Engineer: The target is a bacterial glyoxalase/bleomycin resistance protein/dioxygenase: MGSPFTTSGALSWHELTSNHCEDSITFYGEVFGWEFKTIHLGHGPYHIIENQGVAIGGITPNPCPKQTSHWTGYITVEDVDSVAIKAKSLGGELLYGPEDIPRVGRFCWIKDPQGAIIAAISYLKSAVDDDNKTV

The starting binder is a nanobody: EVQLVESGGGLVQTGDSLRLSCAASGSISYGGPMAWFRQAPGKQRELVARVGFYGGLTYADFAKVRFTISRDTAKQTVYLQMSSLRPEDTAVYYCAVQVYNKDYWGQGTQVTVSS

In silico complex, binder last:
């Protein structure tokens, strides 16, 4: 069985970029029964979403509050830089990256030609193999 | 609206060190991505260093050994520590935020390195 963190093309992570993270935590905790674990990434808080003990995503402050709060899916890929080049050649736009995430991997945010946002991510092997690290 | 203000430039001699500062205001100042660029006369603007949204660091090849980018989130300030300066480092240095296809630029600070 392939983990979504090692399976190319799999949706492996879901991230809410929120203008009001504490309110989002309250809302989604009530609506879906999710639990949250806050870690710090050096730049600020990151709220890991857990469902029945399994990490499924995160909530992070919006880097641009004029941007509406939104969910972004993360697709596991082998080479983020190659995916970014291909996405641009097909009419997509890079909204951010490609760029490293310390101890986790590398990512970018893409807007497709129809205006939808998706992310691509590649994971370091150490980030996937560690029992306690899925972010 | 984002406003970026650079400071710390000046005239120094070859081999000196210099620390540039960039203060950001507005909603992205707490931890968003920030970068330093430079532009020498007659040359295109080029990346020097970037601290990314999740803290990833990027350096141009010429900067990897001699320059260090860092962030103080409490002061909403990003720094560029430059050491072993050379005349080739003479340029206007800009800080920038580039996210969601938006570019925000400071007005720049001049660094001049004499031999």
């Amino acid at each position: 069985m392939g983990s979504p963190f090692t399976t190319s093309g799999a949706l492996s992570w879901h991230e809410l970029t929120s203008n009001h993270c504490e309110d989002s935590i309250t809302f989604y905790g009530e609506v879906f029964g999710w639990e949250f674990k806050t870690i710090h990434l050096g730049h600020g808080p990151y709220h890991i979403i857990e469902n029945q003990g399994v990490a499924i995503g995160g909530i992070t402050p919006n880097p641009c509050p004029k941007q509406t709060s939104h969910w972004t899916g993360y697709i596991t890929v082998e080479d983020v830089d190659s995916v970014a080049i291909k996405a641009k050649s097909l009419g997509g736009e890079l909204l951010y990256g490609p760029e490293d995430i310390p101890r986790v991997g590398r990512f970018c945010w893409i807007k497709d030609p129809q205006g939808a946002i998706i992310a691509a991510i590649s994971y370091l092997k150490s980030a996937v193999d560690d029992d306690n690290k899925t972010v | 609206e984002v406003q970026l203000v650079e400071s710390g430039g000046g005239l120094v001699q070859t081999g000196d060190s210099l620390r540039l500062s960039c203060a950001a205001s507005g909603s992205i100042s707490y931890g968003g991505p920030m970068a330093w660029f430079r532009q020498a006369p007659g040359k295109q603007r080029e990346l020097v260093a970037r601290v990314g949204f999740y803290g990833g660091l990027t350096y141009a090849d010429f900067a990897k050994v001699r320059f260090t980018i860092s962030r103080d989130t409490a002061k909403q300030t990003v720094y560029l520590q430059m050491s072993s300066l050379r005349p080739e480092d003479t340029a206007v240095y800009y800080c920038a935020v580039q996210v969601y296809n938006k570019d925000y630029w400071g007005q720049g600070t001049q660094v001049t390195v004499s031999s």

Where do they meet?

Analyst: Every structure here is modelled, so each effect on binding is a prediction, not a measurement. Numbering is sequential along each chain. In the binder's CDR2 loop, F53 rests against target T60, P63, Y96 and W109, while Y54 hydrogen-bonds to target E15 and Y74. In CDR3, Y100 lies among target P63, C64, Q67, H70, L95 and W109. This design is our first template, and any mutant that scores above the template takes its place.

Engineer: What does Y30E+G52V+N101G do?

Analyst: It is expected to be a much weaker binder. In the template, Y30 and G52 only graze the target, and N101 hydrogen-bonds to target E93. Glycine cannot supply that side-chain bond, but the mutant has no reliable placement, so the cause is uncertain.

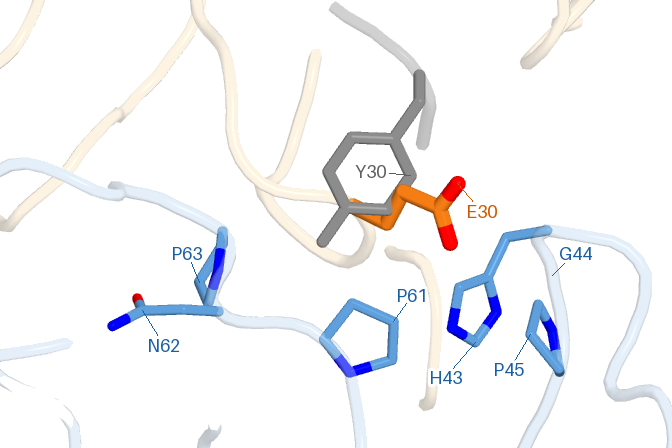
Y30E overlaid on the template's pose near target H43 and P63, with the old side chain gray, the new one orange and target residues blue. Here and below, any dashes link polar atoms that lie close in one sampled model; the discussion ignores those that don't recur across predictions.

Engineer: And G52W+Y100V?

Analyst: It scores far below the template, with no dependable pose. Valine probably cannot span the surface Y100 covers, and tryptophan may crowd target Y96 and E99. Either could be responsible.

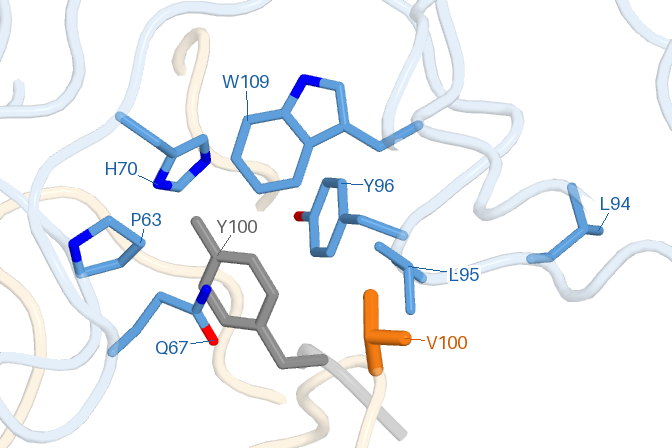
Y100V overlaid on the template's pose, near target H70, L95 and W109.

Engineer: What about F53Q+V99M?

Analyst: It scores about level, so the template stays. Binder Q53 keeps target Y96 and W109 but loses T60, P63 and the bond to E99. Binder M99 reaches target P63 and W109 as well as valine's partner, Y96, so the replacements may offset each other.

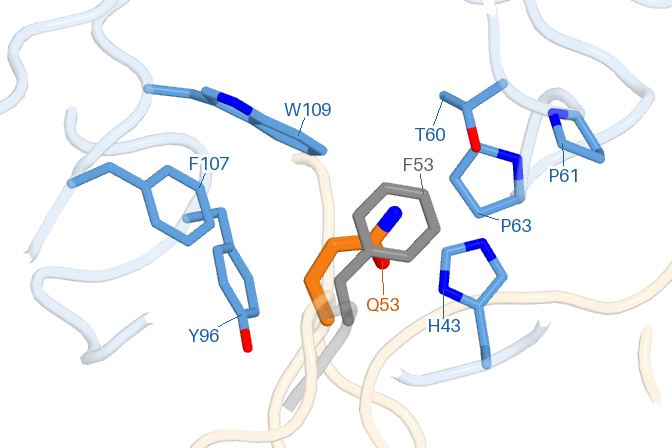
F53Q beside target P63, Y96 and W109.

Engineer: G52F alone?

Analyst: It is expected to hurt badly, and no convincing pose emerges. Binder G52 sits just beside target Y96 and E99. Together with the valine and tryptophan mutants, this suggests little room for a side chain.

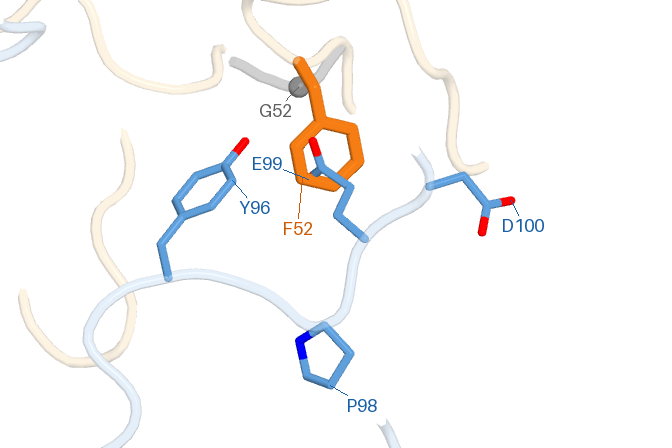
G52F overlaid on the template's pose, near target Y96 and E99.

Engineer: How does Y54E+G55D+Y100F fare?

Analyst: It scores below the template and sits differently. Binder E54 trades tyrosine's hydrogen bonds and packing for a salt bridge to target K111, D55 has no lasting contact, and F100 moves to a patch including target W13 and Y74. Added negative charge near target E15 may disfavor the original pose.

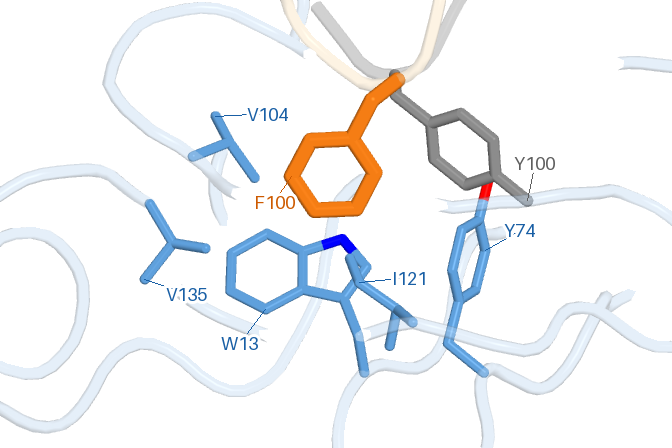
Y100F near target W13, Y74 and V104, with the old binder overlaid on the new pose.

Engineer: What does G32A do?

Analyst: It is expected to help, and joins the template. Glycine has no steady contact, whereas alanine brushes target P63. Elsewhere, binder F53 gains target F107, and binder T73 and Q98 bond to the backbones of target H43 and L95. The methyl group may work by steadying CDR1.

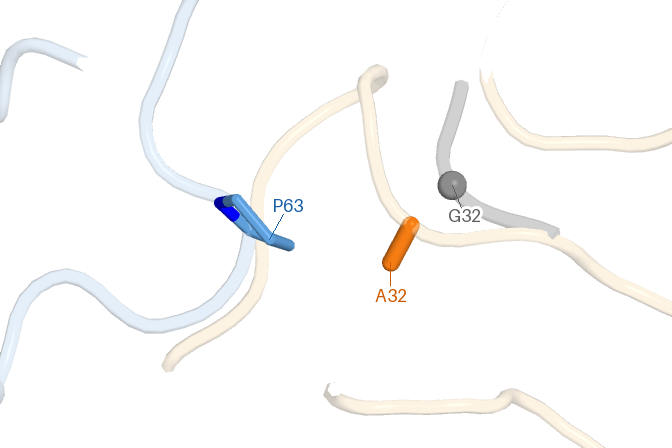
G32A beside target P63.

Engineer: And Y54E+Y100R?

Analyst: This mutant is expected to be a far weaker binder, and cannot be placed reliably. Template Y54 bonds to target E15 and lies against L41, Y46, I101 and F107, while template Y100 covers target L95, Y96 and W109. Charges probably suit these largely nonpolar surfaces poorly.

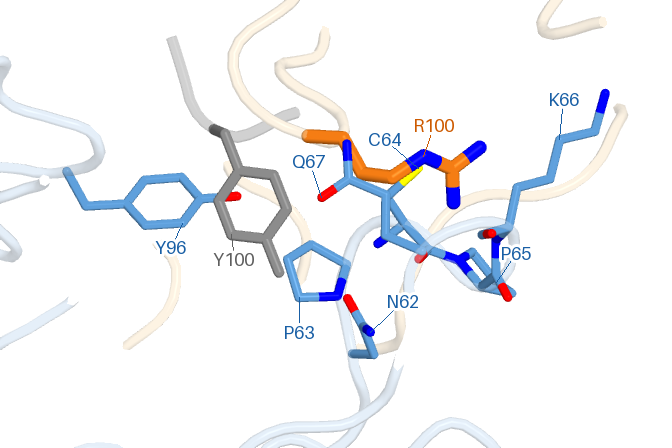
Y100R overlaid on the template's pose, near target P63, C64 and Y96.

Engineer: How about F53L+G56Y?

Analyst: It scores above the template, and both replacements carry forward. Leucine keeps the packing against target P63, Y96, F107 and W109, so a ring seems unnecessary. Where glycine only skims target D100 and P102, tyrosine lies against both and hydrogen-bonds to D100. Their separate contributions are unknown.

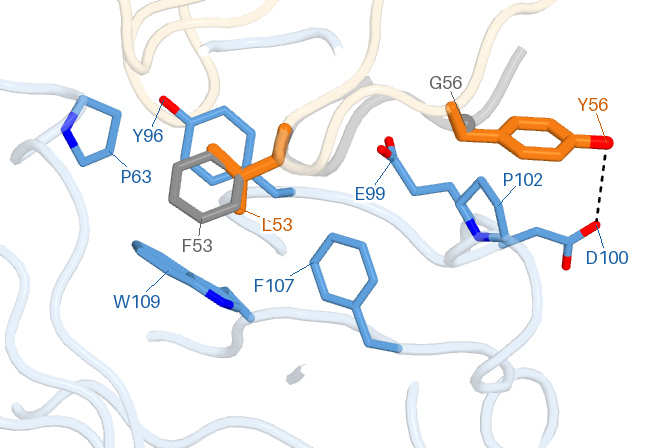
F53L+G56Y with target Y96, D100, P102 and W109.

Engineer: L57I+V99I?

Analyst: No real change is expected, and the template stands. Neither residue at binder position 57 holds a target contact, and I99 meets target C64 just as valine does.

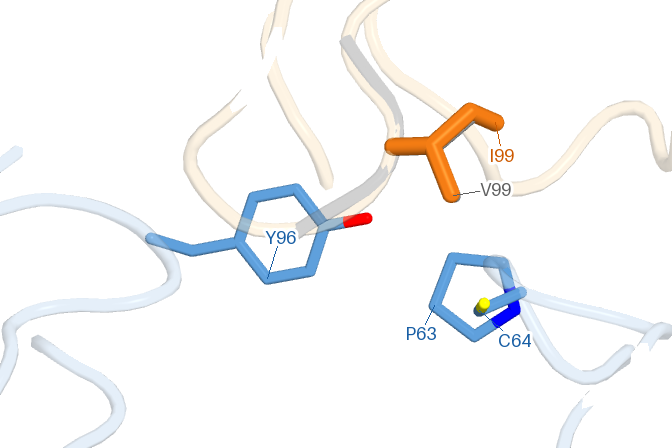
V99I near target P63, C64 and Y96.

Engineer: What happens with G31L+G52D+L53I?

Analyst: The combination is expected to hurt greatly, leaving no trustworthy pose. It alters L53's hydrophobic packing and enlarges two glycines close to target H43. Aspartate is a plausible culprit, given the apparently tight space at binder position 52 and nearby target E99, but it is not isolated.

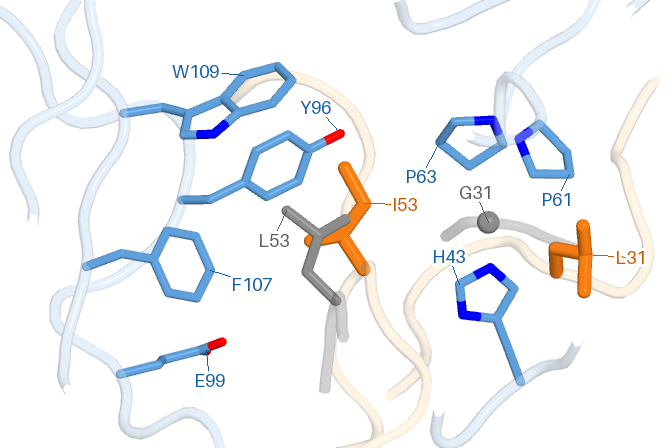
G31L+L53I with target H43, P63, Y96 and W109.

Engineer: And L53V+Y100M?

Analyst: It scores far below the template. Shorter V53 keeps target Y96 and F107 but loses P63 and W109. Binder M100 gains target Q67 but loses W109 and I117. Both positions letting go of target W109 may explain the drop.

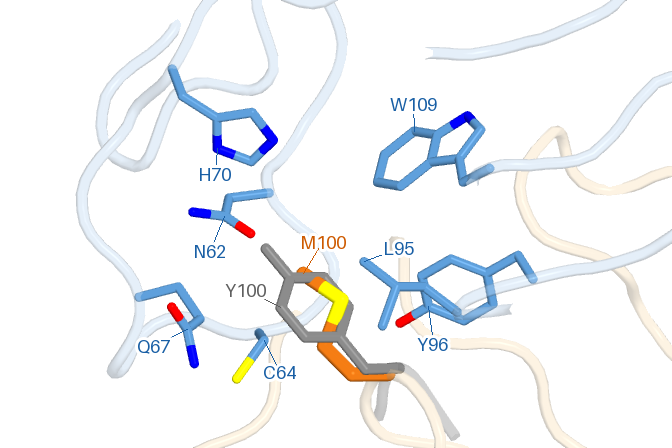
Y100M near target C64, Q67, L95 and W109.

Engineer: What about L53E+Y56Q?

Analyst: It is expected to be a much weaker binder, with no settled pose. Glutamate would put charge on leucine's hydrophobic patch, near target E99, and glutamine removes the ring lying against target D100 and P102. Either may contribute.

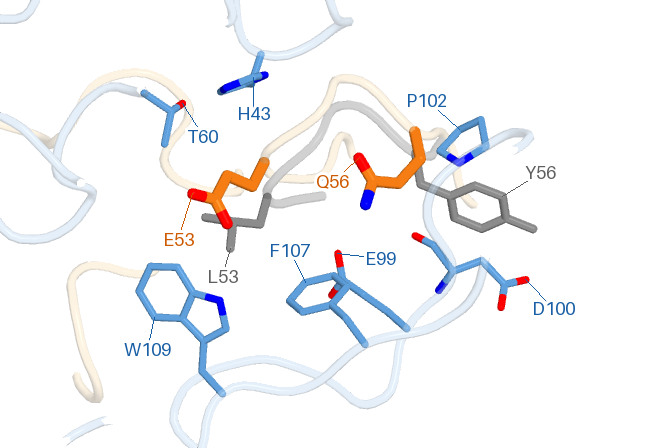
L53E+Y56Q overlaid on the template's pose, near target E99, D100 and F107.

Engineer: A32S+Y100E?

Analyst: This scores far below the template, and its placement is uncertain. Serine adds polarity beside target P63, and glutamate replaces a ring touching target C64, L95, Y96, W109 and I117. Lost nonpolar packing is a likely reason.

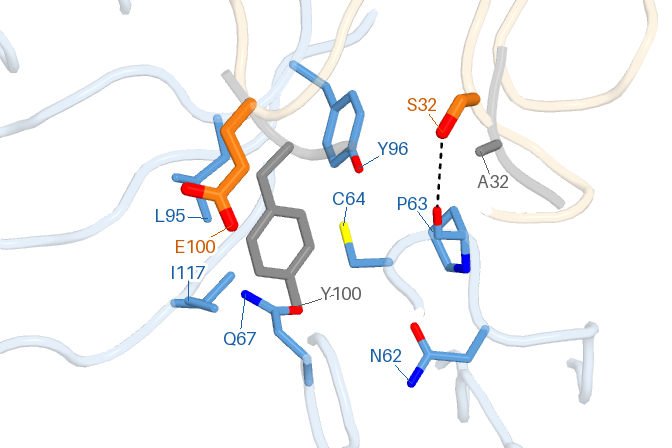
A32S+Y100E with target P63, C64, L95 and Y96.

Engineer: How does G31I+Y56S+V99I do?

Analyst: It is expected to be a stronger binder and becomes the template. Binder I31 presses against target H43, P61 and P63, which glycine hardly reaches. Binder S56 keeps target D100 and P102, bonding to the D100 backbone. Binder I99 shifts from target C64 to P63, Y96 and W109, and binder S29 gains a backbone bond to target P63. V99I changes little when paired with L57I, so its effect may depend on its neighbors.

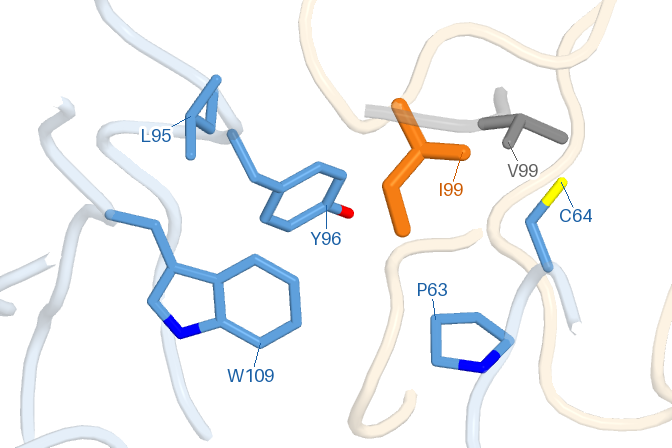
V99I with target P63, C64, Y96 and W109.

Engineer: And Y30W+L53I?

Analyst: The pair is expected to help, and both enter the template. Tyrosine covers only target H43, while the larger tryptophan extends over G44, P45 and P61 too. Binder I53 trades target P63 for F107, keeping Y96, W109 and its backbone bonds. Binder Y54 also gains a hydrogen bond to target T60. Isoleucine is therefore tolerated at position 53, at least here.

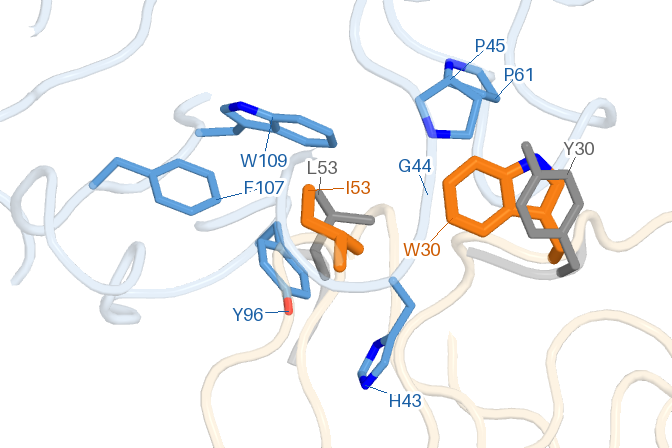
Y30W+L53I with target H43, P45, P61, Y96 and F107.

Engineer: What does I99V+Y100E do?

Analyst: It scores far below the template. Valine gives up packing against target Y96 and W109 and only grazes P63 and C64. Glutamate keeps just target C64, losing tyrosine's contacts with N62, Q67, H70, L95 and W109. A new salt bridge between binder R50 and target E99 apparently cannot compensate.

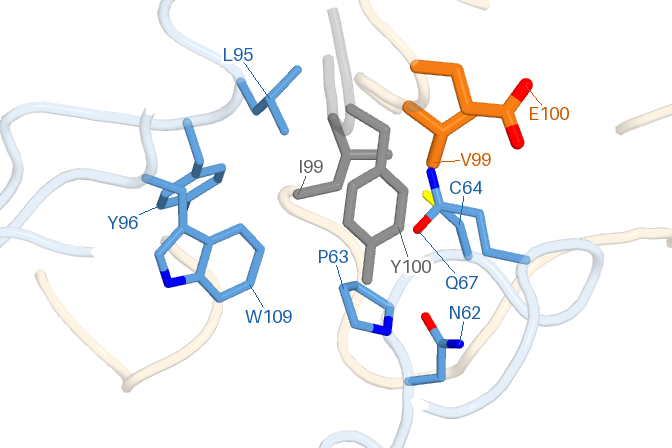
I99V+Y100E with target P63, C64, Y96 and W109.

Engineer: And W30Y+P33A+I53L?

Analyst: It is expected to be a far weaker binder. Binder Y30 loses target G44 and P45, although A33 still meets target Y96 and L53 keeps isoleucine's partners. Binder S29 also loses its backbone bond to target P63. This undoes Y30W+L53I, and removing proline may additionally loosen CDR1.

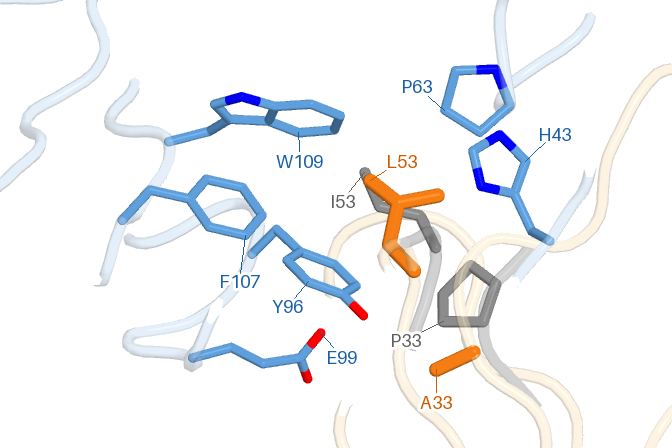
P33A+I53L with target H43, Y96, F107 and W109.

Engineer: Which design is best overall?

Analyst: The current template, carrying Y30W+G31I+G32A+F53I+G56S+V99I. It scores far above the start, with a confidently predicted interface: EVQLVESGGGLVQTGDSLRLSCAASGSISWIAPMAWFRQAPGKQRELVARVGIYGSLTYADFAKVRFTISRDTAKQTVYLQMSSLRPEDTAVYYCAVQIYNKDYWGQGTQVTVSS

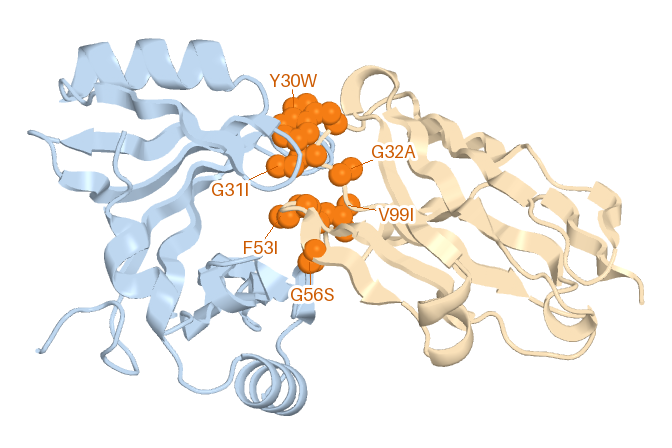
The final complex, with the target pale blue, the binder pale orange and side chains that differ from the start as orange spheres.

Engineer: So what does this target want from a binder?

Analyst: The predictions favor hydrophobic coverage of target P63, Y96, F107 and W109, shared between isoleucines at binder positions 53 and 99. In CDR1, they favor broad, aromatic W30 over target H43 to P45, nonpolar I31 and small A32 against target P63, and P33 against target Y96.

They also favor keeping binder Y54 and Y100, whose rings pack while their hydroxyls can hydrogen-bond. Y54 bonds to target E15 and T60, and Y100 to target N62. Polar S56 and N101 add bonds to the target's acidic E99, D100 and E93.

They disfavor enlarging binder G52, or putting charge at binder positions 53, 54 or 100. Every mutant replacing Y100 scores below its template, though always alongside other replacements. Only G32A and G52F appear alone, so the remaining preferences are inferred from combinations.